The target is a putative transcriptional regulator, and the sequence used here may be only one domain of it.

Target sequence: MKKRASDSTGLGVLMVDVKQAAAMCNIGVSTVWKLVKNGKFPKPIAFTPKCVRWKRSDIVEWVKTLSTNDTSAA

Starting binder, a 79-residue minibinder: SLYEREKRLLSELLDIMIEYADSQDAKKLIKSMKKFKKKVKSKRVKRIINLLIDFLEEVDSEDPVDEAIGLFYAIMAAQ

Computed backbone of the complex, before any changes:
Amino acid sequence: MKKRASDSTGLGVLMVDVKQAAAMCNIGVSTVWKLVKNGKFPKPIAFTPKCVRWKRSDIVEWVKTLSTNDTSAA
Amino acid sequence: SLYEREKRLLSELLDIMIEYADSQDAKKLIKSMKKFKKKVKSKRVKRIINLLIDFLEEVDSEDPVDEAIGLFYAIMAAQ
Repeated sequence: MKKRASDSTGLGVLMVDVKQAAAMCNIGVSTVWKLVKNGKFPKPIAFTPKCVRWKRSDIVEWVKTLSTNDTSAA
Repeated sequence: SLYEREKRLLSELLDIMIEYADSQDAKKLIKSMKKFKKKVKSKRVKRIINLLIDFLEEVDSEDPVDEAIGLFYAIMAAQ
């Protein structure tokens, strides 16, 4: 009955899959892949063909760079 | 250069796969990849396309397109 830790953003895990990464950033999965392709998201680590992950800390750091940019779109 | 052409082809292949990431429609993705393969000259890129199609034809997953994209990046990292 106590499965709350794994239901959200993957709290307590050090590596996340694409669904968890998207949830952490509140964006779509296809958006994560578009950002990865364009070099605007941390690159994944491929342990095996079916095990492609990101370090949670890399995503947190990436979000910090977004919030520290005082960008008004030109 | 041939190296730059292969990079563009791999980028276009990835765009095709991402197009189906929200729907997870593996059958439509396979059809689109076969059509794309007809215009590819590079043997290396054709081998990568064939690997991805073979994977998609065998995978039993709720998220086959995401797994194929993961495989694409695993292949790129191994080179």

Every structure and every verdict on binding below came from a computer model scoring the interface, and nothing was measured at the bench.

The first mutant carried a single change, L to F at position 71. L71 sits on the binder's fourth helix, where it packed against the target's P49. The prediction was that this mutant should bind the target about as well as the starting design, so the start stayed the incumbent. F71 still rested on P49. Both side chains are nonpolar, which probably explains why the swap mattered so little.

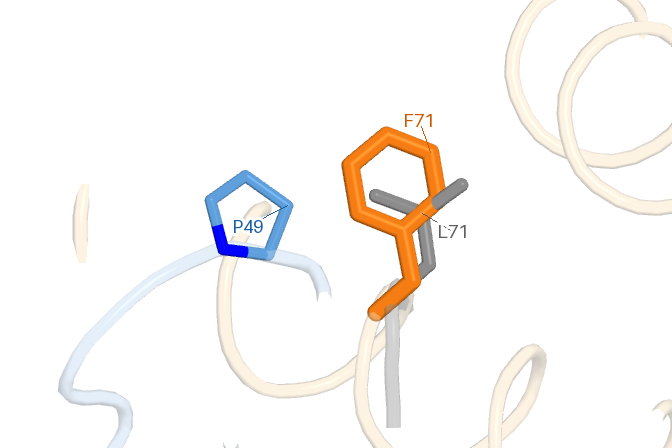
L to F at position 71, with the old side chain in gray, the new one in orange and the target's P49 in blue. These views use one predicted model apiece and draw its polar contacts as dashes; some don't hold up in repeat predictions, and the text doesn't count them.

Next came three changes on the first helix: L to F at position 14, I to V at position 18 and D to Y at position 22. In the incumbent, L14 lay against target K37, I18 covered W33, K34 and K37, and D22 hydrogen-bonded to S30. For binding to the target, the combination was predicted to be strongly detrimental, and the incumbent was kept. The model could not place the altered side chains with confidence, so there are no new contacts to describe. One possible reason is that a bulky tyrosine took the place of a small, charged aspartate beside S30, but the three changes can't be separated.

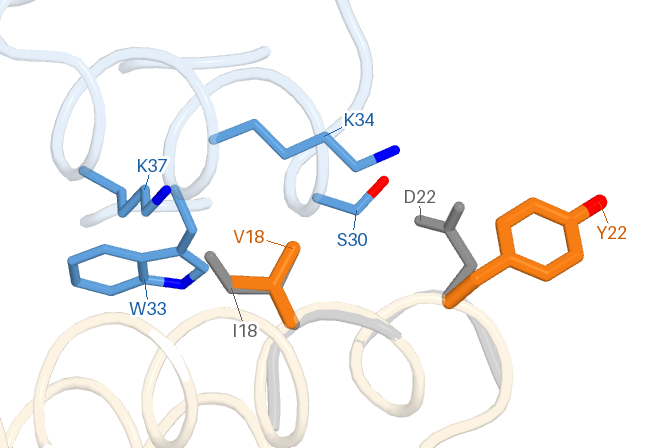
I to V at position 18 and D to Y at position 22, near the target's S30, W33, K34 and K37.

Another mutant went back to the fourth helix with I to Y at position 69. I69 packed on target W33. The variant showed poorer predicted binding, and the incumbent stayed. Y69 kept the packing on W33 and even added a hydrogen bond to that residue's backbone, yet the binder's neighboring Y73 lost its own packing on W33. Perhaps the larger side chain crowded Y73 out, in which case the new hydrogen bond didn't make up for it.

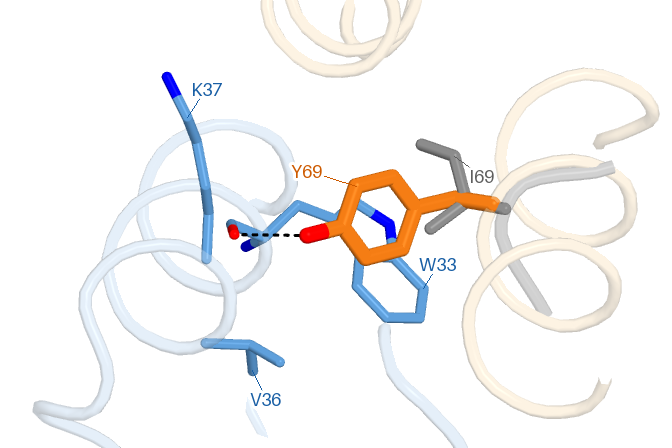
I to Y at position 69, near the target's W33, V36 and K37.

Three changes followed together: F to M at position 55, D to F at position 66 and I to M at position 69. F55, on the third helix, packed on target K50. D66, on the fourth, packed on V18 and hydrogen-bonded to W33, while I69 covered W33. This mutant should bind the target much less avidly than the incumbent, according to the model, so it was dropped. None of the new side chains was placed reliably. Phenylalanine can't make a side-chain hydrogen bond as D66 did, which may be part of the loss, though any of the three could be to blame.

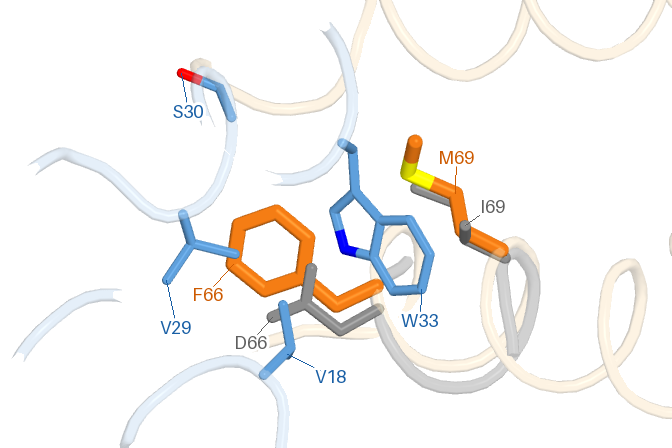
D to F at position 66 and I to M at position 69, near the target's V18, V29, S30 and W33.

The first helix was altered again with S to Y at position 11, L to E at position 14 and D to Q at position 22. S11 hydrogen-bonded to target K37, L14 packed on that same lysine, and D22 hydrogen-bonded to S30. For binding to the target, this set was predicted to be heavily detrimental, and the incumbent survived. Once more the model gave no trustworthy placement for the new residues. A glutamate near K37 looks favorable on charge alone, so charge doesn't explain the result, and the contacts don't show which change did the damage.

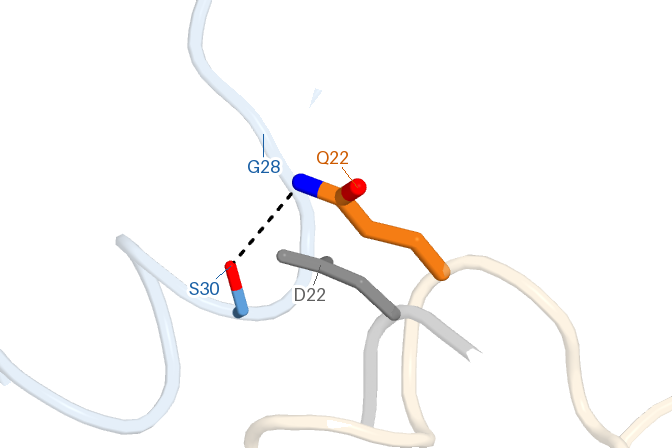
D to Q at position 22, near the target's G28 and S30.

Two neighbors on the fourth helix changed next, D to N at position 66 and E to H at position 67. D66 had its packing on V18 and its hydrogen bond to W33, while E67 made only glancing contact with P49 and K50. The variant showed better predicted binding and became the new incumbent. N66 kept both of D66's contacts, and H67 now packed on target K50. The fuller contact from H67 may have helped, but the two changes were never tested apart.

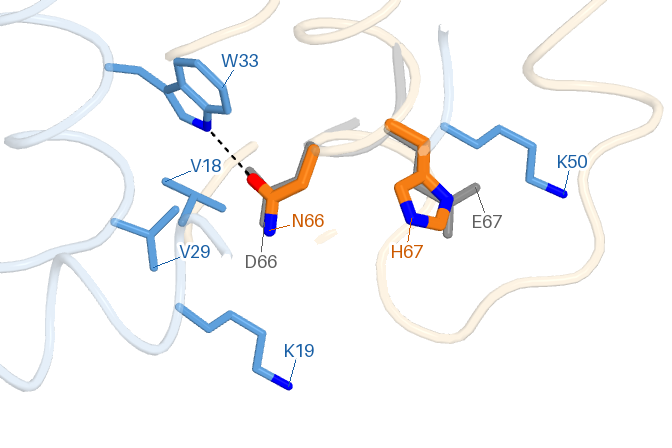
D to N at position 66 and E to H at position 67, near the target's V18, K19, V29, W33 and K50.

The next mutant combined D to E at position 63 with N to K at position 66. D63, in a loop, formed a salt bridge with target K19, and N66 held V18 and W33 as just described. The model expected this mutant to bind the target far less avidly than the incumbent, which was retained. Neither new side chain had a dependable position. Bringing a positive lysine close to the target's positive K19 is a plausible cause, though the longer acid at 63 can't be ruled out.

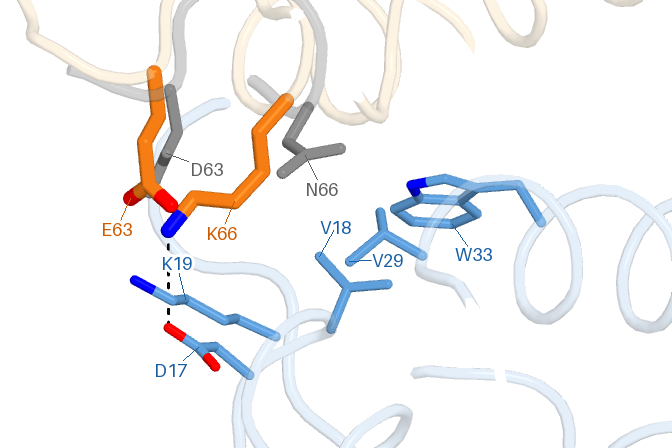
D to E at position 63 and N to K at position 66, near the target's D17, V18, K19, V29 and W33.

A lone change in a loop came next, Q to N at position 24. Q24 had no lasting contact with the target. For binding to the target, the change was nonetheless predicted to be detrimental, and the incumbent held. N24 made no lasting contact either, so the interface offers no explanation.

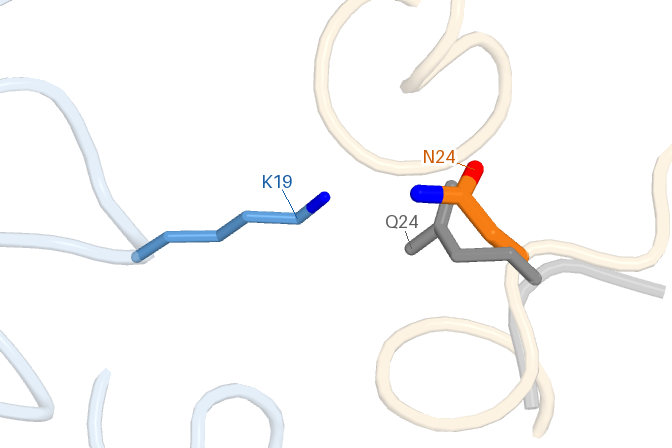
Q to N at position 24, with the target's K19 nearby.

Then A to V at position 74, on the fourth helix. A74 only grazed target P49. The variant showed far better predicted binding and took over as incumbent. V74 packed on both T48 and P49, while F55 moved its packing from K50 to P49 and Y73 let go of V36. The likely reason is size: valine offers more nonpolar surface than alanine.

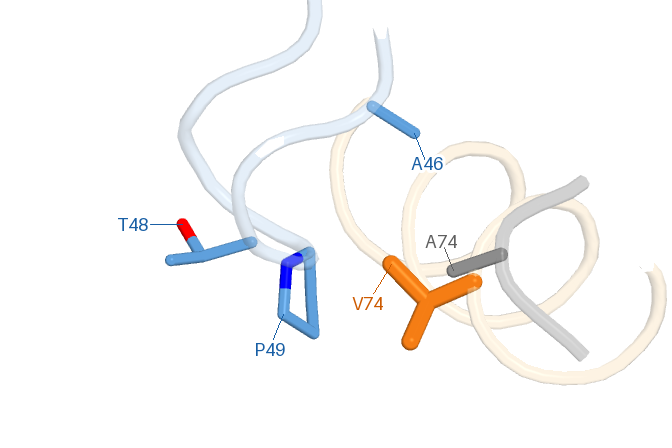
A to V at position 74, near the target's A46, T48 and P49.

Another triple followed: L to Q at position 14, N to I at position 66 and L to V at position 71. L14 packed on K37, N66 packed on V18 and hydrogen-bonded to W33, and L71 packed on P49. By the model's reckoning this mutant should bind the target less avidly than the incumbent, so it went no further. Q14 and V71 kept their partners, and I66 packed on V18, K19 and V29 but lost the hydrogen bond to W33. Y73 also left W33, and V74 left T48. Losing N66's polar contact may have hurt, though the changes came as a group.

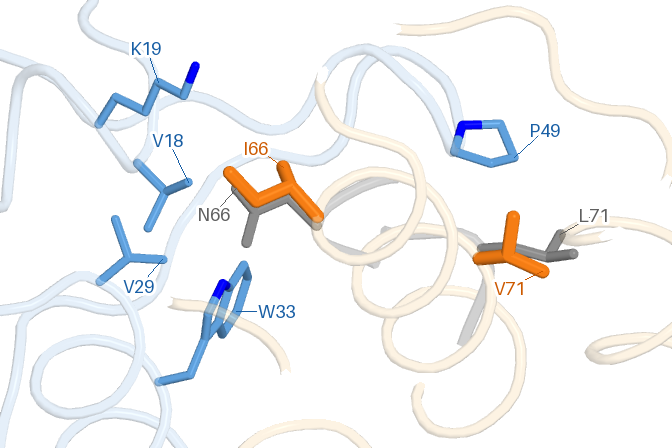
N to I at position 66 and L to V at position 71, near the target's V18, K19, V29, W33 and P49.

Next was S to D at position 11 together with K to R at position 46. S11 hydrogen-bonded to K37, and K46, on the third helix, had no steady partner. For binding to the target, the pair was predicted to be neutral, and the incumbent stayed. D11 formed a salt bridge with K37, while R46 still touched nothing consistently. The binder's D15 already paired with that lysine, so a second acid may have had little to add.

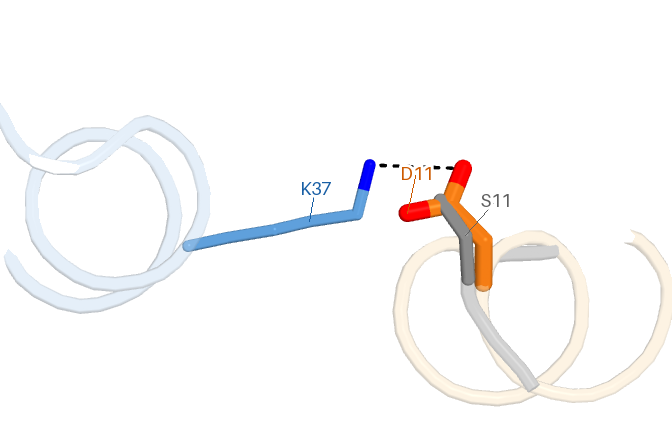
S to D at position 11, beside the target's K37.

S to D at position 11 was then tried alone, replacing the same hydrogen bond to K37. The variant showed essentially unchanged predicted binding and wasn't carried forward. D11 packed on K37, this time without a clear salt bridge, which again suggests that extra negative charge here gains little.

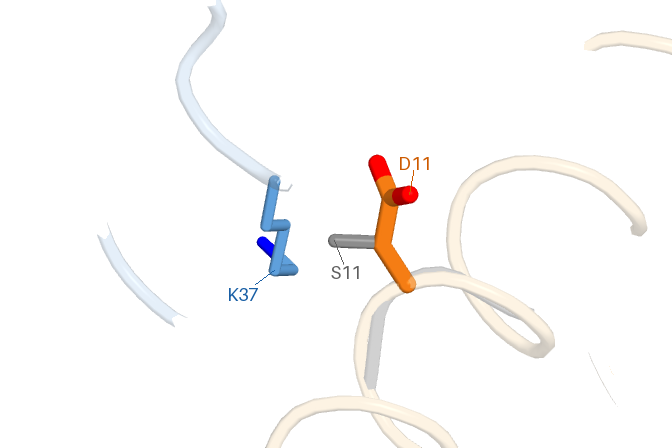
S to D at position 11 on its own, beside the target's K37.

The following mutant paired D to N at position 15 with V to F at position 59. D15 packed on K37 and formed a salt bridge with it, while V59, in a loop, just brushed K50. The prediction was that this mutant should bind the target far less avidly than the incumbent, which remained in place. N15 still packed on and hydrogen-bonded to K37, and F59 packed on K50. Asparagine is uncharged, so the lost salt bridge is a reasonable suspect, but F59 came along with it.

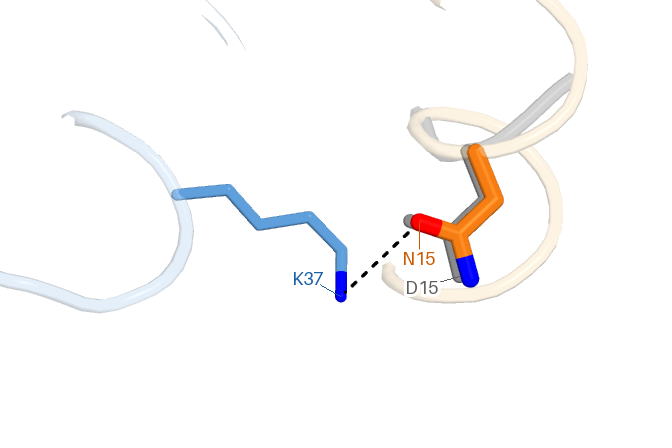
D to N at position 15, beside the target's K37.

K to A at position 28, on the second helix, removed a side chain with no steady target contact. For binding to the target, it was predicted to be neutral, so the incumbent didn't change. A28 had no contact either, which fits a position away from the interface.

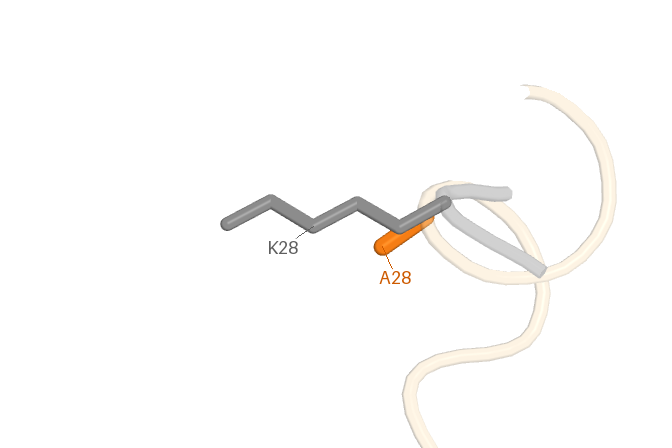
K to A at position 28, with no target residue close enough to be drawn.

Three changes then arrived at once: E to D at position 62, F to Y at position 72 and Y to L at position 73. Only Y73 had a steady contact, packing on W33. The variant showed better predicted binding and became the incumbent. L73 packed on W33 as well, and D62 and Y72 gained nothing lasting, so the contacts don't reveal where the improvement came from.

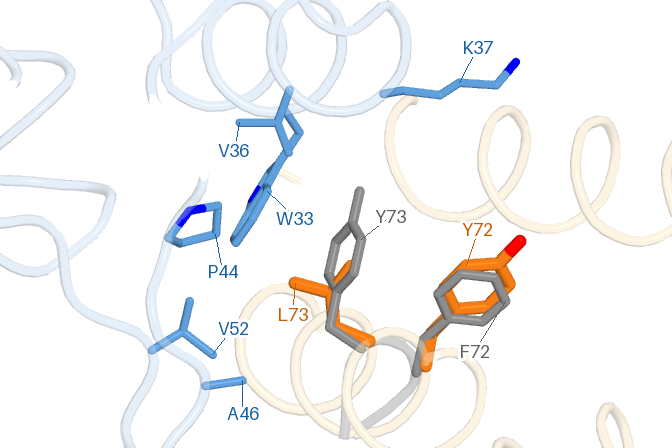
F to Y at position 72 and Y to L at position 73, near the target's W33, V36, K37, P44, A46 and V52.

Finally, L to F at position 73 replaced that new leucine on W33. Modelled binding said this mutant should hold the target less avidly than the incumbent, which was kept. F73 packed on V36 as well as W33, so more contact wasn't better. The aromatic ring may simply be too bulky there.

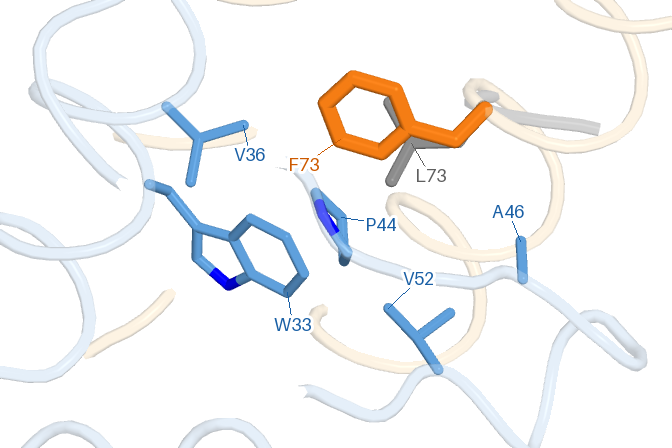
L to F at position 73, near the target's W33, V36, P44, A46 and V52.

That left the mutant with D62, Y72 and L73 as the overall best, also carrying N66, H67 and V74 from earlier rounds. It was predicted to bind far better than the start.

Final binder: SLYEREKRLLSELLDIMIEYADSQDAKKLIKSMKKFKKKVKSKRVKRIINLLIDFLEEVDSDDPVNHAIGLYLVIMAAQ

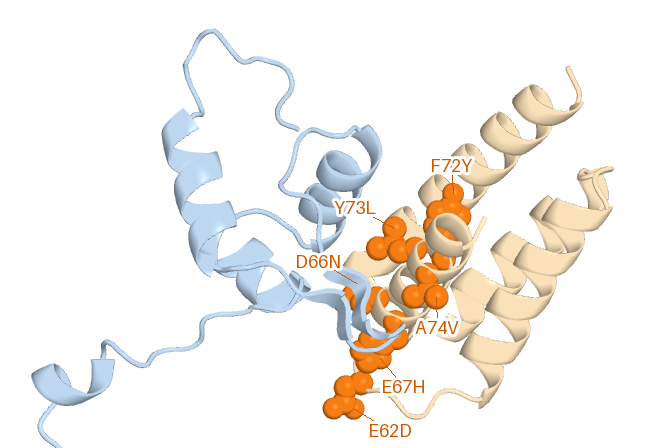
The whole final complex, with the target in pale blue, the binder in pale orange and the side chains that differ from the start as orange spheres.

So what does this target want from a binder? The predictions favor a nonpolar patch on the fourth helix, with I69 and L73 on the target's W33, and L71 and V74 around P49. Valine at 74 has the clearest support, since it was tested alone. Position 71 tolerated phenylalanine, but tyrosine at 69 and phenylalanine at 73 each looked worse by themselves, so bigger aromatics are a risk near W33. Position 66 seems to suit a compact polar residue that can reach W33: asparagine did well, while phenylalanine, lysine and isoleucine all appeared in losing combinations. H67 on K50 is promising but unproven alone.

On the first helix, the predictions favor keeping L14 and I18 as nonpolar cover, D15 as the acid for K37 and D22 for S30. D63 plays a similar role for K19. The evidence at these positions comes only from grouped changes, so it's suggestive rather than firm. A second acid at 11 seems unnecessary. And don't assume a residue without contacts is free to change: K28 was, but Q24 apparently wasn't.